Shaping a nanobody against an ABM domain protein

The target is an ABM domain-containing protein from Pseudomonadota. Its site combines hydrophobic strand residues and aromatic helix residues, bordered by charged side chains and loops.

Target sequence: MKHLIVSYAIKPDLVEENARLIRAVFDELNAQSPKGLRYAALRDDNGRFVHIVEQADGAPGLEEHASFRAFQKSFGDRCSARPEVRELAIIGAYAMMQDAAEYPAAG

Starting nanobody: QVQLQESGGGLVQAGGSLRLSCAASGGTISKLLMGWFRQAPGKEREFVAASISRGDKTYYADSVRGRFTISRDNAKNTVYLEMNSLKPEDTAVYYCAAVLDYFGEPEDEIGYQFWGQGTQVTVSS

Folding the sequences together gives this model.
């Protein structure tokens, strides 16, 4: 089981494009429901994005999805600074990022 | 922390062959995107080749396609760059690079987190 955090900043004019590309990835993943993958992507108000990826050994990589390859295209050109990638050990998790449908949109 | 060390550089005549090695420690190459870049004097560093372990996918710059081959030996935790039909314009310092995740295009050096110190390749005419 591999756990990664990827953090990066996107050029201001490209933040919404980056978010659009990410939404397409989750649309595909939710439709296909692949096994061995848990994945969340978050953003702040300043163009920073964080991806948290949990992947079972031997599971197909994210790059096997056409939408993820579309996100990867020109990724470096969208970044305003070098991305950071870290492998993490889990200390604990509670109900976070398991099912967005269980957290109704605020009013 | 992943550490990378290149070796195998040297002087070779045009048309010759050379194999570069990149030994990794502090991490397992089977989990890494591995790449080779080069920098000639007075020029920007440029992409040469990359390998991802899932699906055995490889990527090459147009200038080296058909002449260079990237490969892996997981047992030795080492990545190779086999360079054939060398030309004087291949003269450069060659750098090995790696990252844990495949988020950017393999040609884009901004995505690589770990870098070796480089090995000099000089191709004489």
């Amino acid at each position: 089981m591999k756990h990664l955090i990827v953090s990066y900043a996107i050029k201001p004019d490209l933040v919404e494009e980056n978010a659009r590309l990410i939404r397409a990835v989750f649309d595909e993943l939710n439709a296909q429901s692949p096994k061995g993958l848990r994945y969340a992507a978050l953003r702040d108000d300043n163009g920073r994005f964080v991806h948290i990826v949990e992947q079972a050994d031997g599971a197909p990589g994210l790059e096997e999805h056409a939408s993820f390859r579309a996100f990867q295209k020109s990724f470096g050109d969208r970044c305003s600074a070098r991305p950071e990638v870290r492998e993490l050990a889990i200390i604990g998790a509670y109900a976070m990022m398991q099912d967005a449908a269980e957290y109704p949109a605020a009013g | 922390q992943v550490q990378l060390q290149e070796s195998g550089g040297g002087l070779v005549q045009a048309g010759g062959s050379l194999r570069l090695s990149c030994a990794a420690s502090g991490g397992t190459i089977s989990k890494l995107l591995m790449g080779w870049f080069r920098q000639a004097p007075g020029k920007e560093r440029e992409f040469v080749a990359a390998s991802i372990s899932r699906g055995d996918k490889t990527y090459y710059a147009d200038s080296v396609r058909g002449r260079f081959t990237i490969s892996r030996d997981n047992a030795k935790n080492t990545v190779y760059l086999e360079m054939n039909s060398l030309k004087p314009e291949d003269t450069a310092v060659y750098y090995c690079a790696a990252v844990l995740d495949y988020f950017g295009e393999p040609e884009d050096e901004i995505g690589y987190q770990f870098w070796g110190q480089g090995t000099q390749v000089t191709v004489s005419s």

All structures and binding effects here are computed, not measured. Numbering is sequential along each chain, not by an antibody scheme, and residues belong to the nanobody unless marked as the target's. Each variant is made from the reference, the best design so far.

Problem 1. What does Lys57Arg do in CDR2?

Solution. It is predicted to be harmless, but is not kept. Lysine forms a salt bridge with target Glu64, while arginine finds no lasting partner, so that bridge seems dispensable.

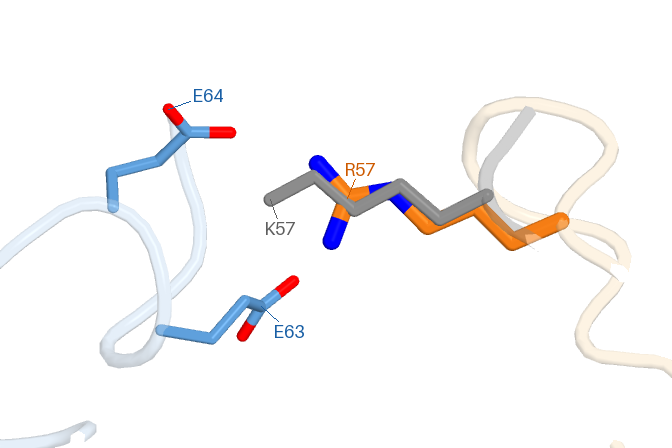
Lys57Arg near target Glu63 and Glu64, with the old side chain gray, the new orange and the target's residues blue. Only one of the repeated predictions is pictured each time, with dashes for its possible hydrogen bonds; a bond that most other predictions lack is treated as absent in the text.

Problem 2. How does Phe103Gly in CDR3 fare?

Solution. Predicted affinity falls. The ring lay against target Val6, Tyr8, His51, Phe68, Phe71 and Phe75, whereas glycine only grazes the site, and the nanobody shifts. In this setting, the hydrophobic patch is probably left poorly covered.

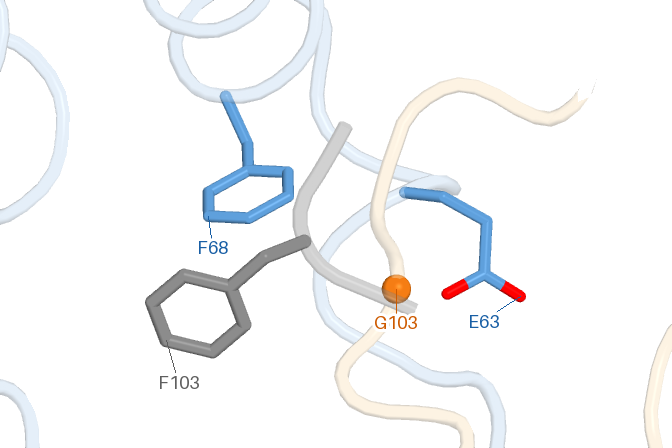
Phe103Gly near target Glu63 and Phe68, with the old binder overlaid on the new pose.

Problem 3. What follows from Asp108Pro with Ile110Phe?

Solution. The pair is expected to hurt badly. Asp108 hydrogen-bonded to the backbone of target Gly76, and Ile110 rested on target Gly76, Arg82 and Pro83. The variant cannot be placed reliably, so contacts do not reveal which mutation matters.

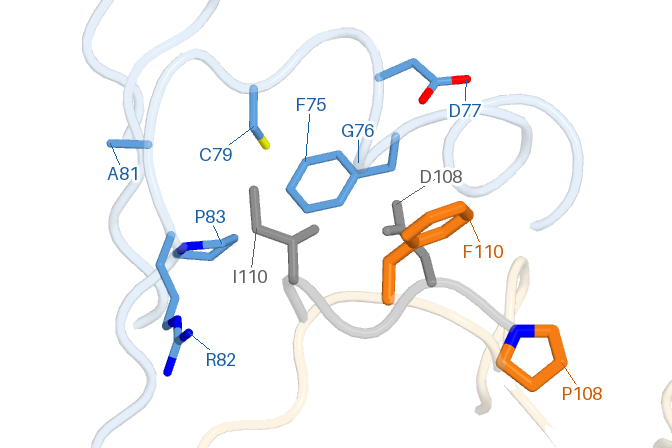
Asp108Pro and Ile110Phe overlaid on the earlier pose, near target Gly76, Arg82 and Pro83.

Problem 4. What about Gln113Trp?

Solution. Predicted affinity falls sharply, and no dependable binding geometry emerges. Glutamine hydrogen-bonded to the backbone of target Val85. A bulky indole may be unable to fit against that strand.

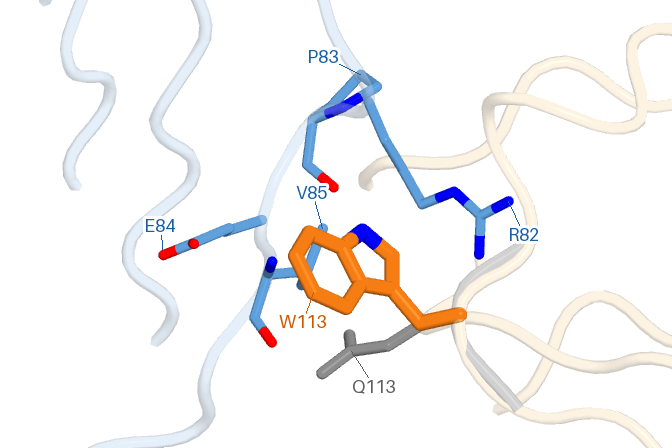
Gln113Trp overlaid on the earlier pose, near target Glu84 and Val85.

Problem 5. How do Gly55Tyr, Gly104Phe and Ile110Met fare together?

Solution. They are predicted to be helpful, and the variant becomes the reference. Two glycines that offered little contact gain rings: Tyr55 meets target Glu63 and hydrogen-bonds to the backbone of target Gly61, while Phe104 covers target Phe75, Pro83 and Val85. Met110 keeps isoleucine's partners and adds a backbone hydrogen bond to target Arg82. Burying more nonpolar surface plausibly contributes, though no mutation can be credited alone.

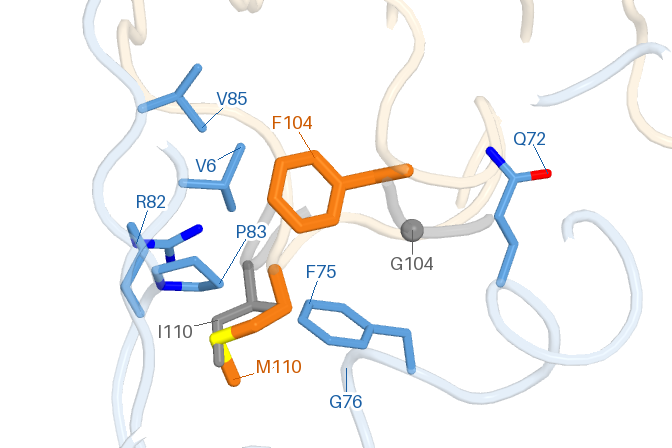
Gly104Phe and Ile110Met near target Phe75, Arg82, Pro83 and Val85.

Problem 6. What do Phe104Glu and Tyr112Leu do?

Solution. They are predicted to be very harmful, leaving no reliable complex. Phe104 covered target Phe75, Pro83 and Val85, a nonpolar surface probably unsuited to a carboxylate. Changing Tyr112, whose backbone bonded to target Arg82, may also matter.

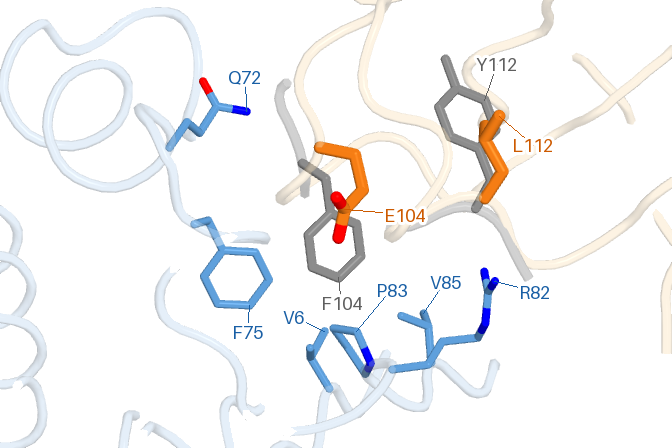
Phe104Glu and Tyr112Leu near target Phe75, Arg82 and Val85.

Problem 7. What happens with Tyr55Asn, Tyr102Arg and Met110Ser?

Solution. Predicted affinity falls. Asn55 trades tyrosine's contacts for hydrogen bonds to target Glu63 and Glu64. Arg102 and Ser110 retain only their backbone bonds, giving up target Gln55, Leu62 and Glu63, and the packing around target Pro83, respectively. The new polar contacts apparently fail to repay those losses.

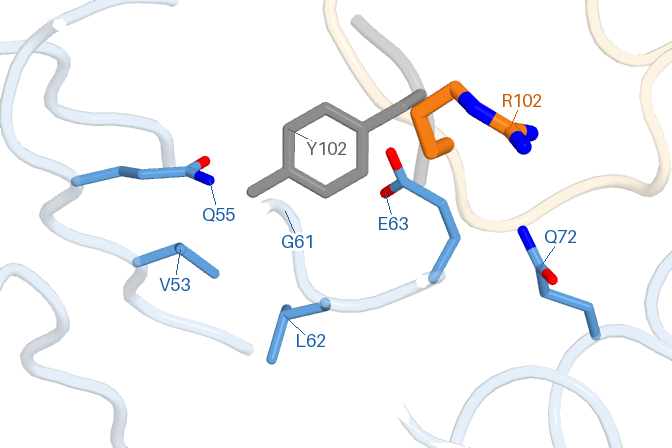
Tyr102Arg near target Gln55, Leu62, Glu63 and Gln72.

Problem 8. How do Val99Pro, Phe103Ser and Phe104Ser fare?

Solution. They are expected to hurt severely, and the variant has no trustworthy placement. Val99 touched target Val85, while the two rings covered a patch including target Val6, Phe68, Phe71 and Phe75. Removing so much hydrophobic surface at once is a likely cause, though proline could also distort the loop.

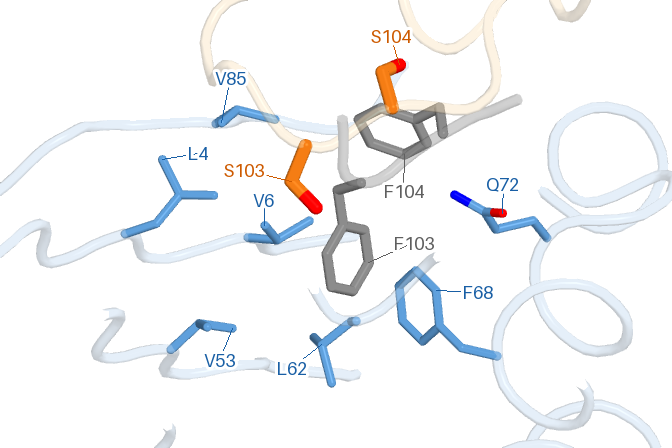
Phe103Ser and Phe104Ser overlaid on the earlier pose, near target Val6, Phe68 and Val85.

Problem 9. What does Ser53Asp with Phe103Gly do?

Solution. Predicted affinity rises, making this the reference. Neither residue at 53 holds a steady contact. Gly103 gives up the ring's packing, but Tyr102 now reaches target Val6, and Lys31 forms a salt bridge with target Glu87. Phe103Gly was unfavorable in the starting design, so context matters: perhaps, with Phe104 present, neighboring rings can take over. Asp53's share is not isolated.

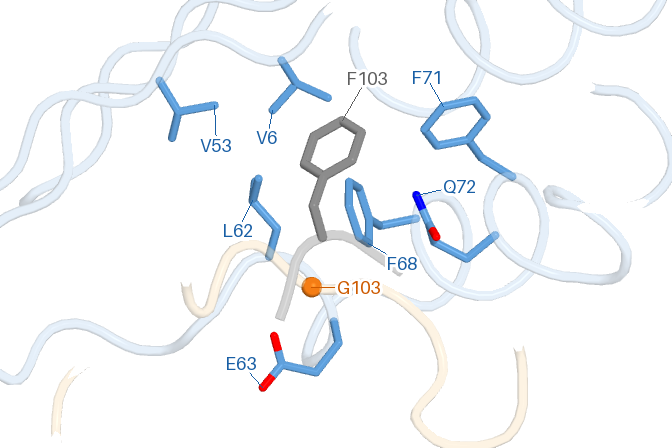
Phe103Gly near target Val6, Phe68 and Phe71.

Problem 10. What about Gly103Thr, Asp108Tyr and Met110Leu?

Solution. The set is predicted to be very harmful. Gly103 made little contact, Asp108 bonded to the backbone of target Gly76, and Met110 lay along target Gly76, Cys79, Arg82 and Pro83. Without a reliable model of the new complex, the cause stays open.

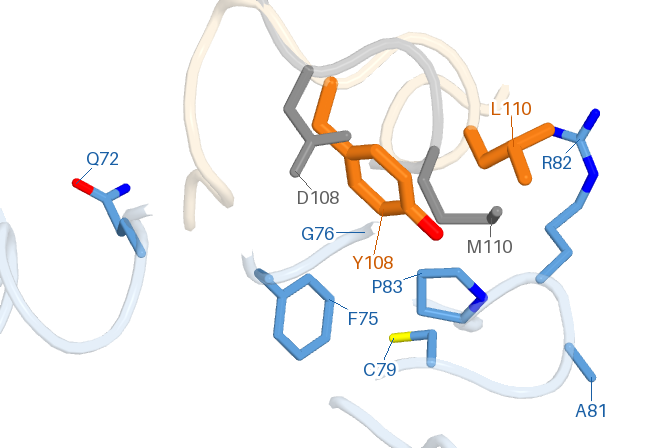
Asp108Tyr and Met110Leu near target Gly76, Cys79 and Arg82.

Problem 11. What follows from Lys31Val with Gly103Gln?

Solution. Predicted affinity falls steeply. Val31 loses the salt bridge to target Glu87. Gln103 reaches target Val6, Phe71 and Phe75, while the nanobody moves and Tyr102 leaves target Val6. Either the lost charge pair or a polar amide in hydrophobic surroundings could be costly.

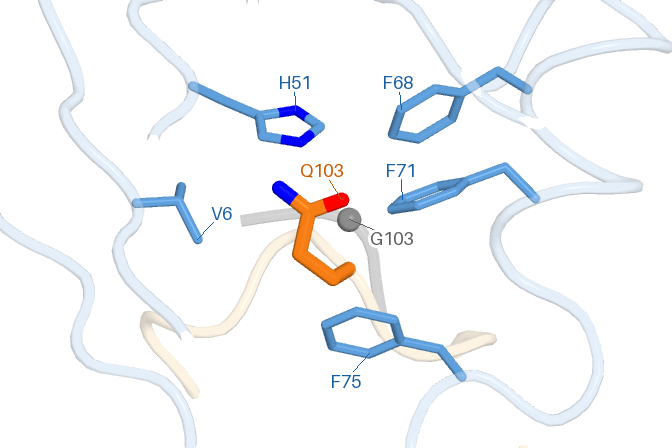
Gly103Gln near target Val6, Phe71 and Phe75, with the old binder overlaid on the new pose.

Problem 12. How do Leu100Ala and Glu105Ile fare?

Solution. Together they are expected to hurt greatly. Leu100 spanned target Val85, Arg86 and Glu87, and alanine reaches only the last. Ile105 keeps target Gln72 and adds target Glu63, Phe68 and Arg69 as the nanobody repositions. Extra helix contact seemingly cannot offset reduced contact with the strands.

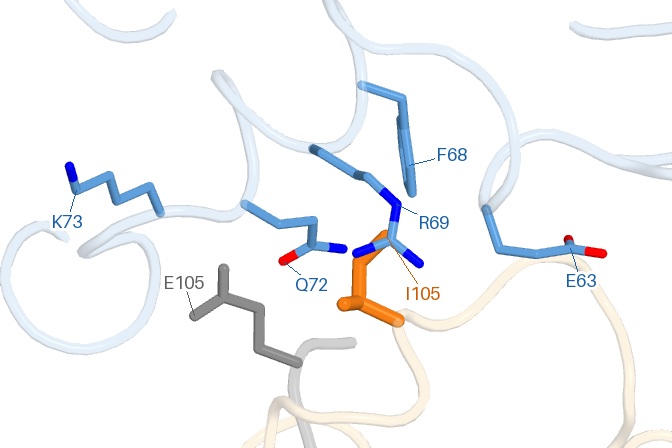
Glu105Ile near target Glu63, Phe68, Arg69 and Gln72.

Problem 13. What does Gly111Val do?

Solution. It is expected to help and joins the reference. Glycine had no stable contact, whereas valine sits against target Phe75. Covering that ring with a small hydrophobic side chain apparently outweighs Phe104 and Met110 losing touch with target Pro83.

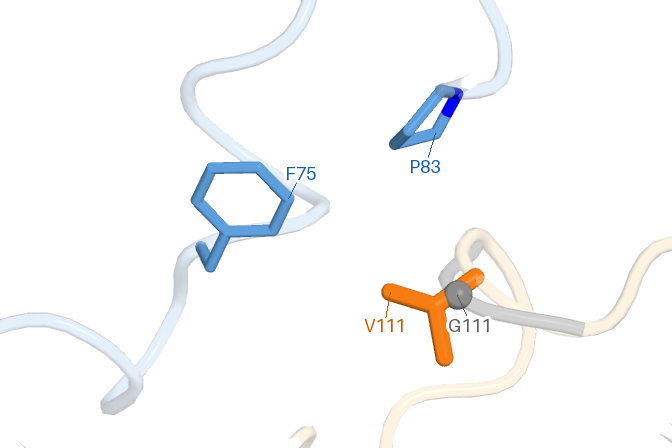
Gly111Val near target Phe75 and Pro83.

Problem 14. What about Thr28Pro in CDR1?

Solution. Predicted affinity is about level, and the reference stands. Neither residue steadily engages the target, which probably explains the indifference.

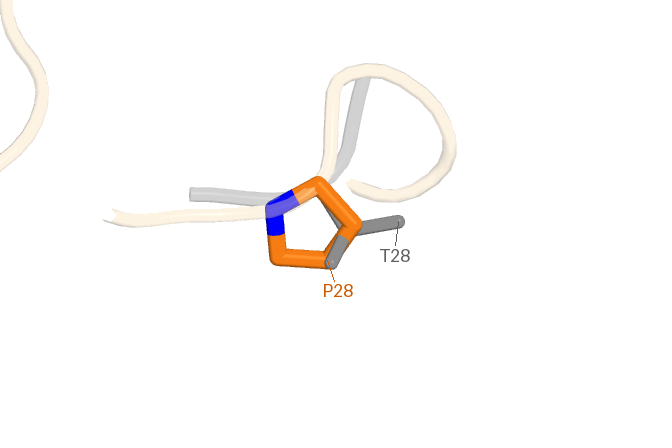
Thr28Pro, with no target residue close enough to draw.

Problem 15. What happens with Asp101Glu, Tyr102Phe and Tyr112Asn?

Solution. They are predicted to be very harmful. Positions 101 and 112 keep their backbone bonds to target Lys2 and Arg82. Phe102 retains most of the ring's packing but loses hydrogen bonds to target Tyr39 and His51. These modest changes do not clearly explain so large an effect.

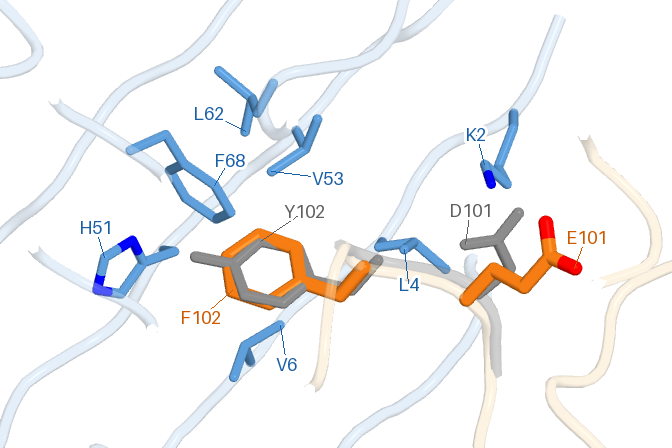
Asp101Glu and Tyr102Phe near target Lys2, Val6 and His51.

Problem 16. What does Tyr102Phe do alone?

Solution. It is predicted to be harmless, though not adopted. The ring still lies among target Leu4, Val6, Val53, Leu62 and Phe68, so the hydroxyl's hydrogen bonds appear optional. The previous loss therefore points to Asp101Glu, Tyr112Asn or the combination.

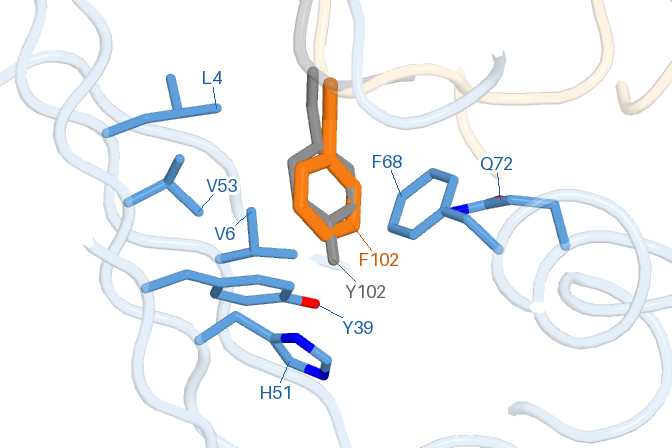
Tyr102Phe near target Val6, Tyr39, His51 and Phe68.

Problem 17. How do Tyr55Gly and Gly103Phe fare?

Solution. Predicted affinity falls sharply. Position 55 loses only glancing contacts, and Phe103 regains target Val6, His51, Phe68 and Phe71, while Val99 leaves target Val85. The restored ring may compete with Tyr102 for the same patch, although the two mutations are not separated.

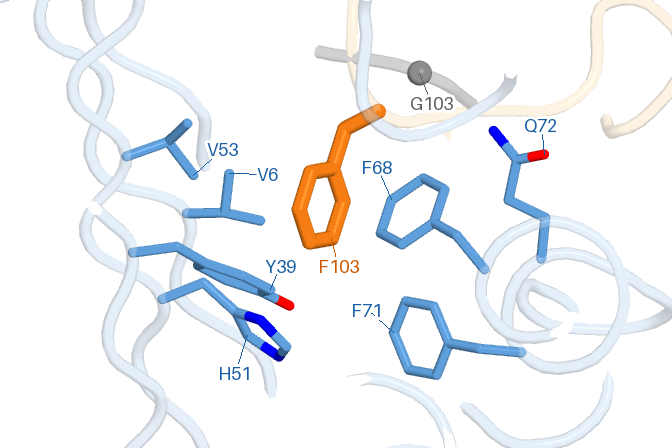
Gly103Phe near target Val6, His51, Phe68 and Phe71.

Problem 18. What follows from Arg54Lys with Gly103Pro?

Solution. The pair is expected to hurt badly. Lysine keeps the charge but loses arginine's salt bridge to target Glu63. Pro103 presses against target Glu63 and Phe68, and Tyr102 loses its hydrogen bonds. Since those seem optional, the missing bridge or a stiffened loop is the likelier cause.

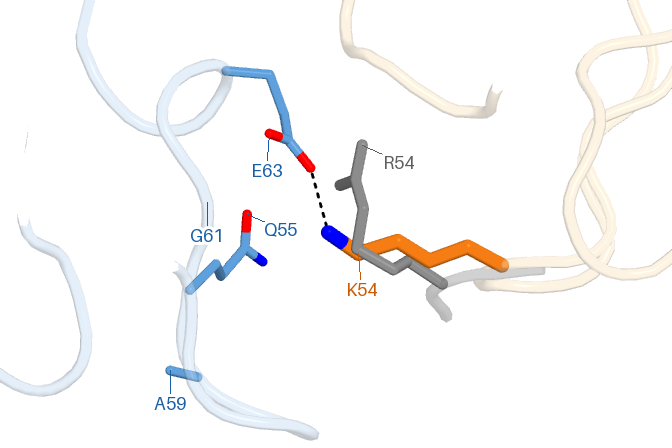
Arg54Lys near target Gln55 and Glu63.

Problem 19. What do Tyr55Arg and Tyr102Phe do?

Solution. Predicted affinity hardly moves, so neither is kept. Arg55 replaces light contacts with a salt bridge to target Glu63, and Phe102 stays on the hydrophobic patch. Meanwhile Asp101 loses its bond to target Lys2 and nears the like-charged target Glu63, possibly cancelling any gain.

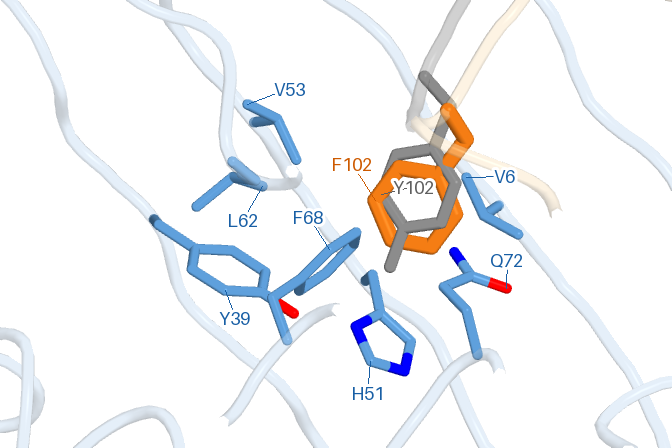
Tyr102Phe near target Val6, His51, Val53 and Phe68.

The best design is variant 13, carrying Ser53Asp, Gly55Tyr, Phe103Gly, Gly104Phe, Ile110Met and Gly111Val. It is predicted to bind far better than the start, with a confidently modelled interface.

Final sequence: QVQLQESGGGLVQAGGSLRLSCAASGGTISKLLMGWFRQAPGKEREFVAASIDRYDKTYYADSVRGRFTISRDNAKNTVYLEMNSLKPEDTAVYYCAAVLDYGFEPEDEMVYQFWGQGTQVTVSS

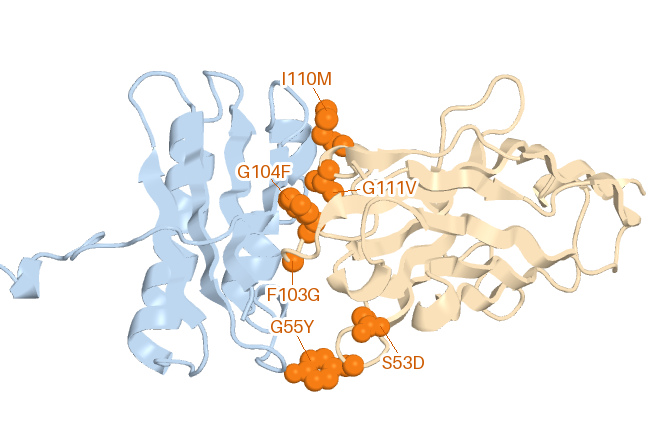
The final complex, with the target pale blue, the binder pale orange and side chains that differ from the start as orange spheres.

The predictions favor a CDR3 that spreads hydrophobic side chains across the site. An aromatic ring at 102, tyrosine or phenylalanine, covers the patch around target Val6 and Phe68. Phe104 and Val111 meet target Phe75, Val99 and Leu100 follow the strand at target Val85, and Met110 lies against target Gly76 and Arg82. With this arrangement in place, glycine is preferred at 103.

Around that core, they favor keeping Lys31 and Arg54 opposite target Glu87 and Glu63, and Asp108 and Gln113 bonded to the target backbone, though only Gln113 was changed alone. They disfavor tryptophan at 113 and, judging from combined mutations, polar residues at 104, a shortened side chain at 100, arginine at 102 and refilling position 103.